# Fitting a nanobody to a DeoR/GlpR regulator

The surface this nanobody covers is a patchwork of helices, strands and loops on a DeoR/GlpR transcriptional regulator from Ruania. Basic side chains line one flank, small residues fill the middle, and an aspartate sits near exposed backbone. All structures and binding effects here are computed, and none has been measured.

Target sequence: MTARRRNRIVDLVQRDGSVSIEELGATFGVSTVTIYRDLADLESLGMIVRQRGVVTAAGSNLQEAPARFRLGQNEPAKRAIARHAAAMVPRGSAVMLDDSTTGVLTARELREQTPLTVVTNSLLVAEEVRASAGMRLVLTGGEYEAWAEALLGPIAAGTVASLAADVCLVSVSGITDGVTYHPYAEVAAVKKAMMRASARSVALIDHTKFRRRALHEVAPLTAFDTVVTDSGTSPEVLERLREGGVSVEVAPDVG

Starting nanobody: DVQLQESGGGLVQAGGSLRLSCAASGSVSSFIVMGWWRQAPGKEREFVARISKGGYTYLADSVKGRFTISIDSAENTLALQMNRLKPEDTAVYYCFAFDDPSYWGQGTQVTVSS

In silico complex, binder last:
């Protein structure tokens, strides 16, 4: 349950903005040693920052946590987004899914939308797709990156560029001034290739991404036909997005 | 280098219509998205309309029902049909396109007199 506690620590810090180490110990009912160990691991993953006994969410553009850890982050929000986004994909479509953990949950929901052809660079998405008799899998190839459990580089991007899909469902890591970003250029490149190869582009963005920064531009939010977010995104953020030309849909909570 | 060139601006009386065009140095069908923004004097640039490669459109609430955005394949242009114009529509209208990076035209003036 160490991984579950670590995910809950991040959720709490993101919700409250900053939390003292004492509050974390009290909240989770664990020893100071246990909290320091959790915080050290979270800090090494780029999820939090520590200063003088206070923990804040990392606004870091330096790195992204491994895919297996991120799969457990903000799961209710991601599941809501995934269900809503999957319903947007017509049966018989070719859909591109990137190396996102929200994309993994979306692949699960797409079982309700078969038959489909799914193009992906993600081994996690590929595993979900290959388990379904109603979905054809096109796995891009490319150079494997263990932290992402995904295929990247020129072979992956080149394969995507040779295809024409009806829709792509793409996640991002951070948003600054209406522009979406990812920490790594090679990841951003595959996402951009998917947008270029698709008739429709949908962004899958949970509420935490609006407060995060990252280094490499993917696309302006207005380049997406639709942005699907969860109910955790504030009304003020939603209003600003819509005024800026972003078509935003709020996924209903899932129970 | 992508270059965008707007045309079709001008002076029109309220209630009138104008059609803006935007030509690109390449195929207009190759961009992920194209669209229009506008800027009135002393104001921030504001979103007007966009159309994706697949033909999906989105328009600002202030122009919905009055403006139509489309790709003209025969002329290789992006078009903005503006009907029932109001003095509040007076602005410089900018064509934009995205295919990493974003590209902007130089703008065309639309003036709506009361």

Numbering is sequential along each chain, with no antibody scheme, so residues numbered 192 and above are always the target's. Each trial applies script-chosen edits to the baseline, the best design so far.

## The central patch and the basic helix

Applied to this binder, p.Ile32Leu and p.Arg50His in trial 1 are predicted to be highly detrimental to binding. In the baseline, CDR1's Ile32 rests against target Met195 and Arg196, while CDR2's Arg50 touches Thr222 and hydrogen bonds to the backbone of Phe224 and Gly245. The variant cannot be placed reliably, perhaps because histidine is too short to reach that backbone.

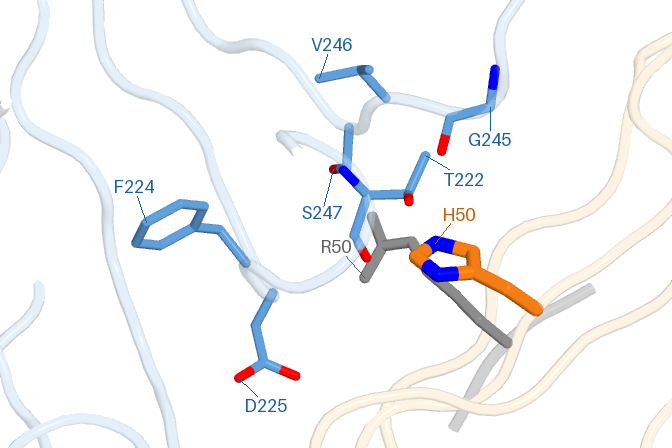
Binder edit p.Arg50His near target Thr222, Phe224 and Gly245, with the old side chain gray, the new one orange and target residues blue. In every panel, a dashed line is a polar contact in that particular model; only those that persist from model to model count as bonds in the text.

In trial 2, the interaction made by the p.Arg50Leu and p.Asp100Glu variant is predicted to lose much of its strength, and no dependable pose emerges. Glutamate keeps the charge that CDR3's Asp100 uses in a salt bridge with target Lys192. Leucine's side chain cannot donate hydrogen bonds, making it the likelier culprit.

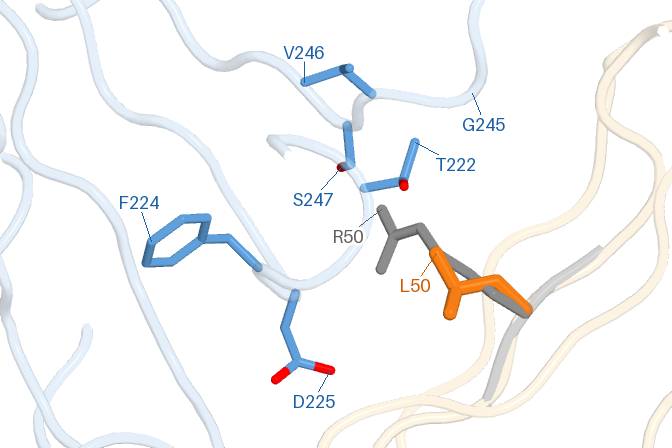
Edit p.Arg50Leu, laid onto the earlier design's pose, near target Thr222, Phe224 and Gly245.

Trial 3 pairs p.Ile32Tyr with p.Phe98Arg, which should sharply weaken predicted affinity. The binding mode becomes uncertain. CDR3's Phe98 normally covers target Ala219, Pro220 and Ala223, a nonpolar patch that probably offers little to a charged arginine. Tyrosine may also crowd the helix.

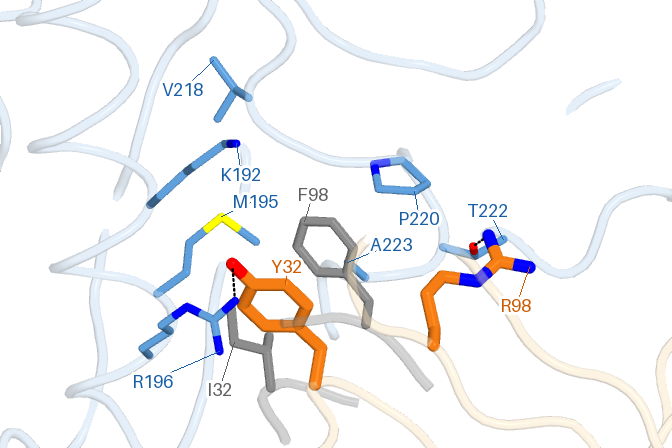
Edits p.Phe98Arg and p.Ile32Tyr near target Met195, Arg196, Pro220 and Ala223.

With p.Ile32Phe and p.Tyr56Pro included in trial 4, the binder is expected to underperform the baseline. Phe32 keeps isoleucine's partners, but CDR2's Pro56 only grazes target Asp225, where tyrosine also met Ala199 and Arg200. Hydrogen bonds also vanish from binder Arg50 to Phe224, Gly54 to Ala199 and Asp99 to Arg196, suggesting a wider shift.

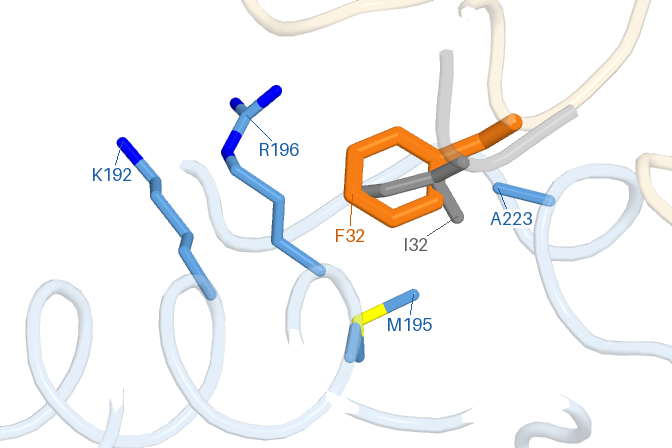
Edit p.Ile32Phe beside target Met195 and Arg196.

## CDR2 and the target's loops

Applied together in trial 5, p.Arg50Val and p.Gly54Met are predicted to be very damaging to binding, and the model finds no convincing placement. Valine cannot reproduce arginine's hydrogen bonds. Methionine adds bulk where CDR2's Gly54 bonds backbone to backbone with target Ala199, so either edit could be responsible.

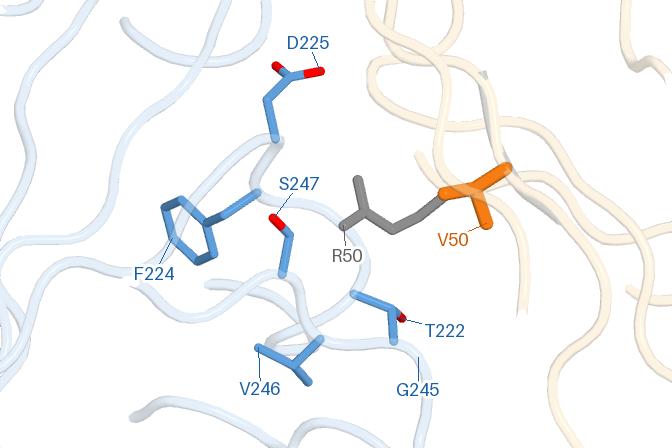
Edit p.Arg50Val, laid onto the earlier design's pose, near target Thr222, Phe224 and Gly245.

In trial 6, the modelled interaction of the p.Val33Leu and p.Ser52Lys variant is far weaker than the baseline's. CDR1's Val33 normally touches target Ala223, and CDR2's Ser52 hydrogen bonds to Asp225. Lysine might seem a natural partner for aspartate, but no trustworthy pose results. Both replacements may be too long.

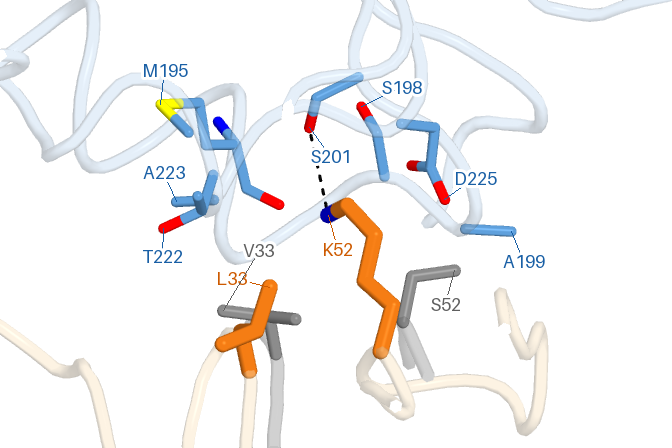
Edits p.Ser52Lys and p.Val33Leu near target Ala223 and Asp225.

Trial 7 brings p.Val33Ile and p.Gly54Met, and predicted affinity drops steeply. Ile33 still touches target Ala223. Met54 leans against Ala199 without glycine's backbone hydrogen bond, and binder Tyr56 loses Asp225. The loop may need glycine's flexibility, though these modest contact changes do not fully explain so large a fall.

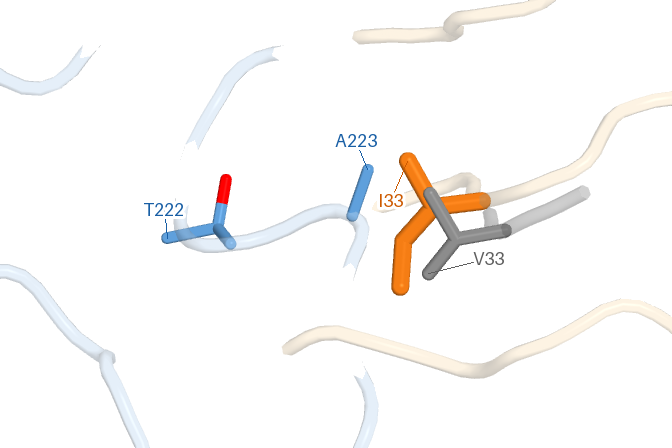
Edit p.Val33Ile beside target Thr222 and Ala223.

As long as p.Ser52Leu and p.Tyr56Arg are included, the trial 8 binder is predicted to outbind the baseline. Leu52 trades serine's hydrogen bond for close contact with target Ala223 and Asp225. Arg56 lies against Arg200 despite their shared charge.

Elsewhere, binder Ile32 reaches Ala223, and Lys53 gains contact with Arg196 and a hydrogen bond to the Ser198 backbone. These gains apparently outweigh losses, as Gly54 releases Ala199 and Tyr58 leaves Gly245 and Val246. Both edits enter the baseline.

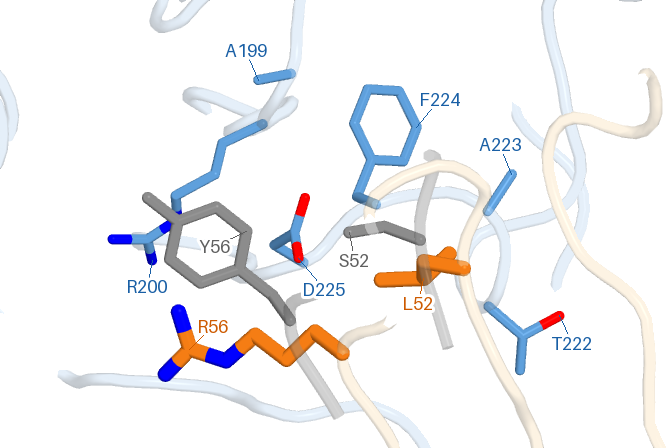
Edits p.Tyr56Arg and p.Ser52Leu near target Arg200, Ala223 and Asp225.

## The center and rim of the site

Applied to this baseline in trial 9, p.Arg50His and p.Phe98Val are predicted to harm binding severely, leaving the pose unresolved. Arg50 by now bonds to the backbone of target Thr222 as well as Phe224 and Gly245. Histidine probably cannot span them, and valine offers less surface than phenylalanine to cover Pro220.

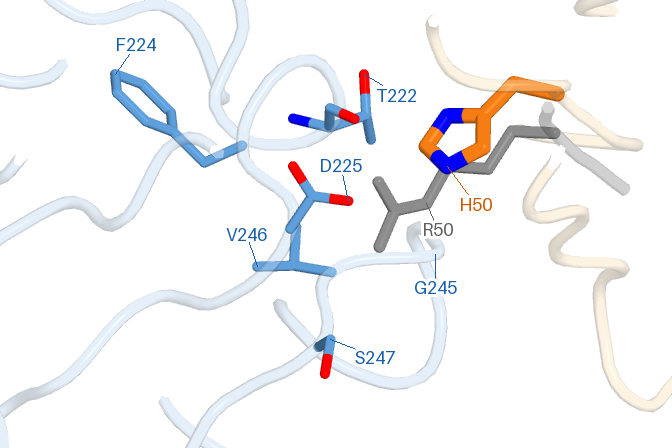
Edit p.Arg50His near target Thr222, Phe224 and Gly245.

In trial 10, the interaction made by the p.Ile32Leu and p.Tyr58Phe variant gains predicted strength over the baseline. Leu32 keeps target Met195 and Arg196 but gives up Ala223. In CDR2, Phe58 keeps Ser247 while losing tyrosine's contact with Asp225, including a hydrogen bond to its backbone. The contacts do not explain the gain.

Both edits are carried forward. Leucine's success here also points to p.Arg50His as the likely problem in trial 1.

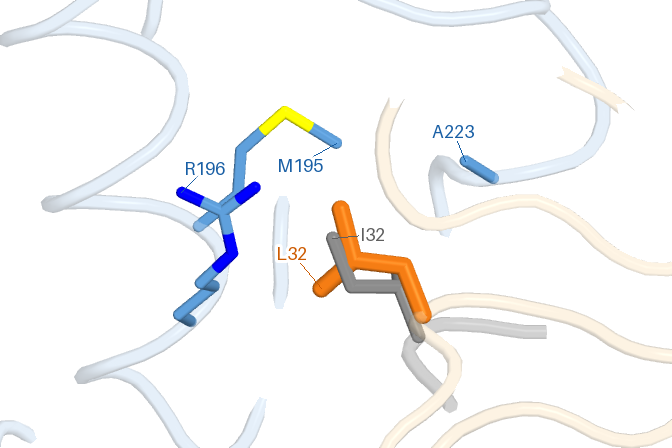
Edit p.Ile32Leu beside target Met195, Arg196 and Ala223.

Trial 11 combines p.Arg56Tyr with p.Phe58His, greatly weakening computed affinity. In the current baseline, Arg56 forms a salt bridge with target Asp225 and a hydrogen bond to the Ala199 backbone. The restored tyrosine merely brushes Arg200 and Asp225, and His58 makes only glancing contact with Asp225 and Ser247. This edge of the interface seems to loosen.

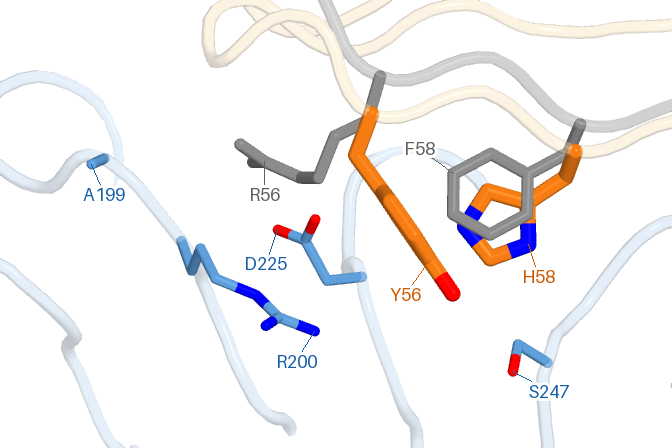
Edits p.Arg56Tyr and p.Phe58His near target Ala199, Arg200, Asp225 and Ser247.

## CDR1 and the helix face

With p.Leu32Asn and p.Asp100Asn included in trial 12, the binder is expected to fall far short of the baseline. Its position on the target is uncertain. Asn32 puts a polar group where leucine meets target Met195. Asn100 removes a possible repulsion with Glu217, but also the charge needed for the Lys192 salt bridge.

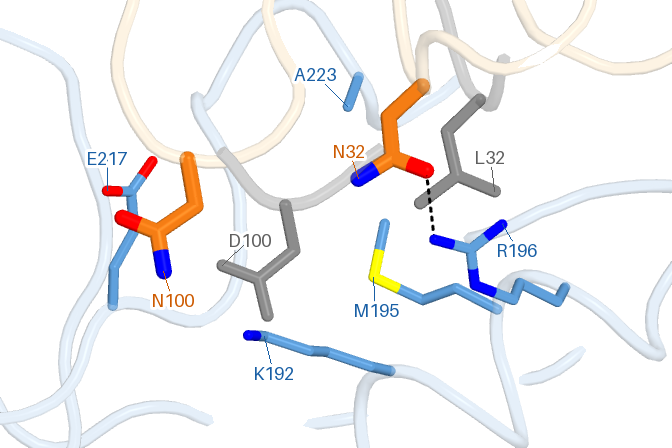
Edits p.Asp100Asn and p.Leu32Asn near target Lys192, Met195, Arg196 and Glu217.

Applied in trial 13, p.Leu32Phe and p.Val33Ile are predicted to be strongly detrimental to binding, with no credible pose. Each stayed in contact with the target in an earlier losing variant. Enlarging both neighbors at once may overfill the space against target Met195, Arg196 and Ala223.

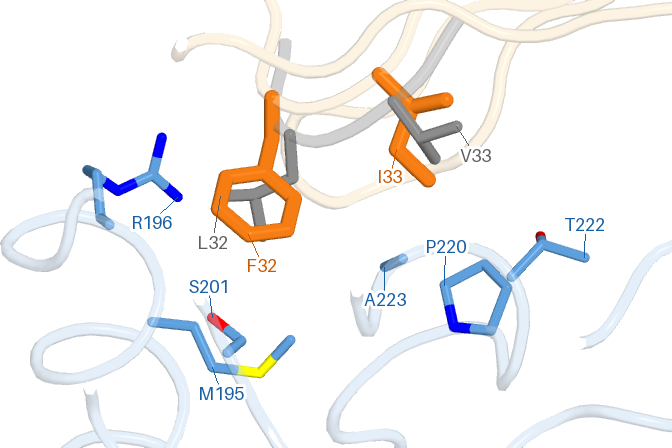
Edits p.Leu32Phe and p.Val33Ile near target Met195, Arg196 and Ala223.

## Around target Thr222 and Asp225

In trial 14, the modelled interaction of the p.Leu52Phe and p.Arg56Ser variant loses a great deal of strength, and no reliable arrangement is found. Phenylalanine may be too bulky for leucine's place against target Ala223 and Asp225. Serine lacks the reach and charge for arginine's salt bridge.

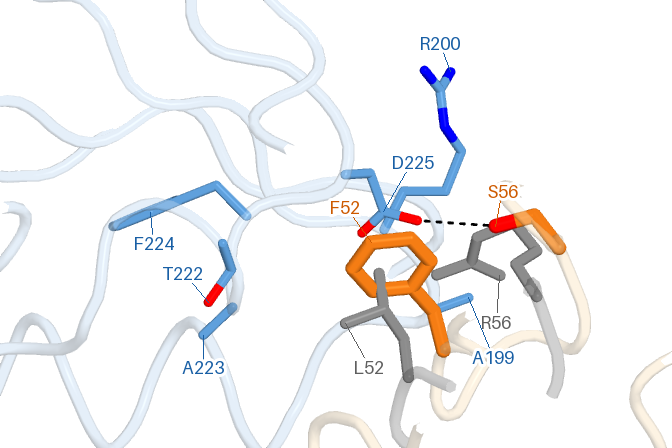
Edits p.Leu52Phe and p.Arg56Ser near target Arg200, Ala223 and Asp225.

Trial 15 introduces p.Arg50Lys and p.Phe96Leu, which weaken predicted affinity. Lys50 keeps hydrogen bonds to the backbone of target Thr222 and Gly245 but misses Phe224. In CDR3, Leu96 loses phenylalanine's contact with Pro220, although Phe98 picks up Ala223. Lysine is the only replacement at position 50 to yield a dependable pose, suggesting that a long, positive donor matters there.

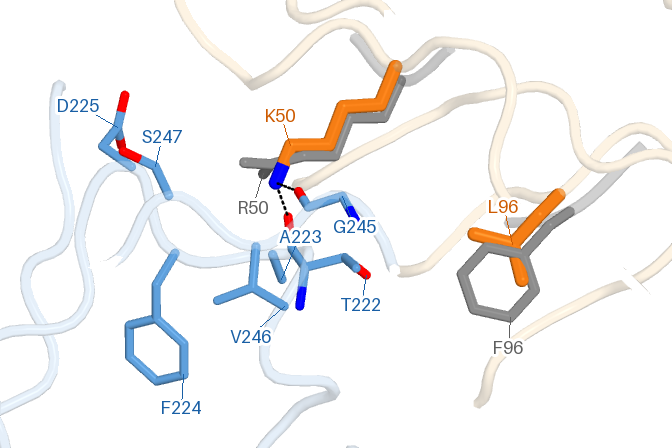
Edits p.Arg50Lys and p.Phe96Leu near target Thr222, Phe224 and Gly245.

As long as p.Leu52Asn and p.Pro101Ser are included, the trial 16 binder is predicted to outperform the baseline. Where leucine simply rested against target Ala223 and Asp225, Asn52 hydrogen bonds to the backbone of Thr222 and Ala223. Binder Phe58 also reaches Asp225. In exchange, Arg56 loses its bond to Ala199, Lys53 its packing against Arg196, and Asp99 its salt bridge with Arg196.

Asparagine's bonds are a plausible source of the gain. Neither proline nor serine at CDR3 position 101 touches the target consistently, but an effect on loop shape remains possible. Both edits are kept.

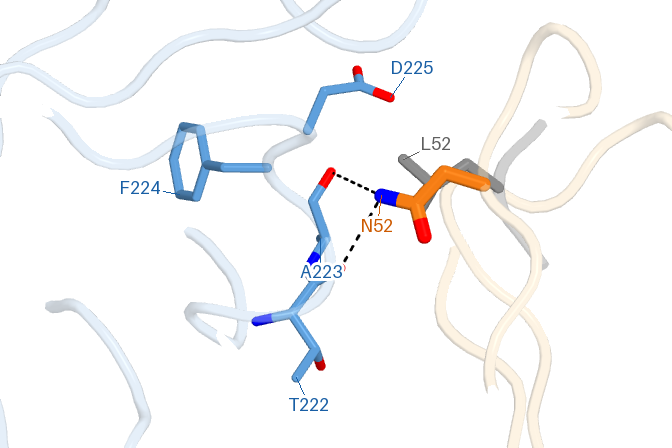
Edit p.Leu52Asn beside target Thr222, Ala223 and Asp225.

## The whole interface

The trial 16 design is the best overall, with a confidently modelled interface and far stronger predicted binding than the start. It carries p.Ile32Leu, p.Ser52Asn, p.Tyr56Arg, p.Tyr58Phe and p.Pro101Ser.

Final nanobody: DVQLQESGGGLVQAGGSLRLSCAASGSVSSFLVMGWWRQAPGKEREFVARINKGGRTFLADSVKGRFTISIDSAENTLALQMNRLKPEDTAVYYCFAFDDSSYWGQGTQVTVSS

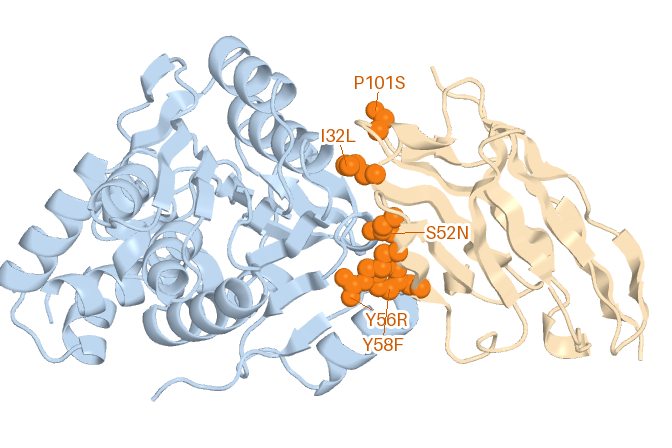
The whole final complex, with the target pale blue, the binder pale orange and side chains that differ from the start as orange spheres.

Because edits always come in pairs, preferences at single positions are inferences. The predictions favor hydrogen bonding to the target's exposed backbone: binder Arg50 engages Thr222, Phe224 and Gly245, Asn52 engages Thr222 and Ala223, and Lys53 engages Arg196 and Ser198.

Around these bonds, they favor nonpolar side chains of the right size. Binder Leu32 meets Met195 and Arg196, Val33 meets Thr222 and Ala223, and Phe98 covers Ala219 and Pro220. Framework Phe47 lies over Gly244 and Gly245, and Phe58 against Asp225 and Ser247. Arginine is favored at binder position 56, near Asp225, despite nearby Arg200. Aspartate suits position 100, facing the basic helix, where it finally pairs with Arg196.

The predictions argue most consistently against replacing binder Arg50. More tentatively, they disfavor enlarging Val33 or Gly54, removing the ring at 98, placing aromatic or polar residues at 32, and putting anything as large as lysine or phenylalanine at 52.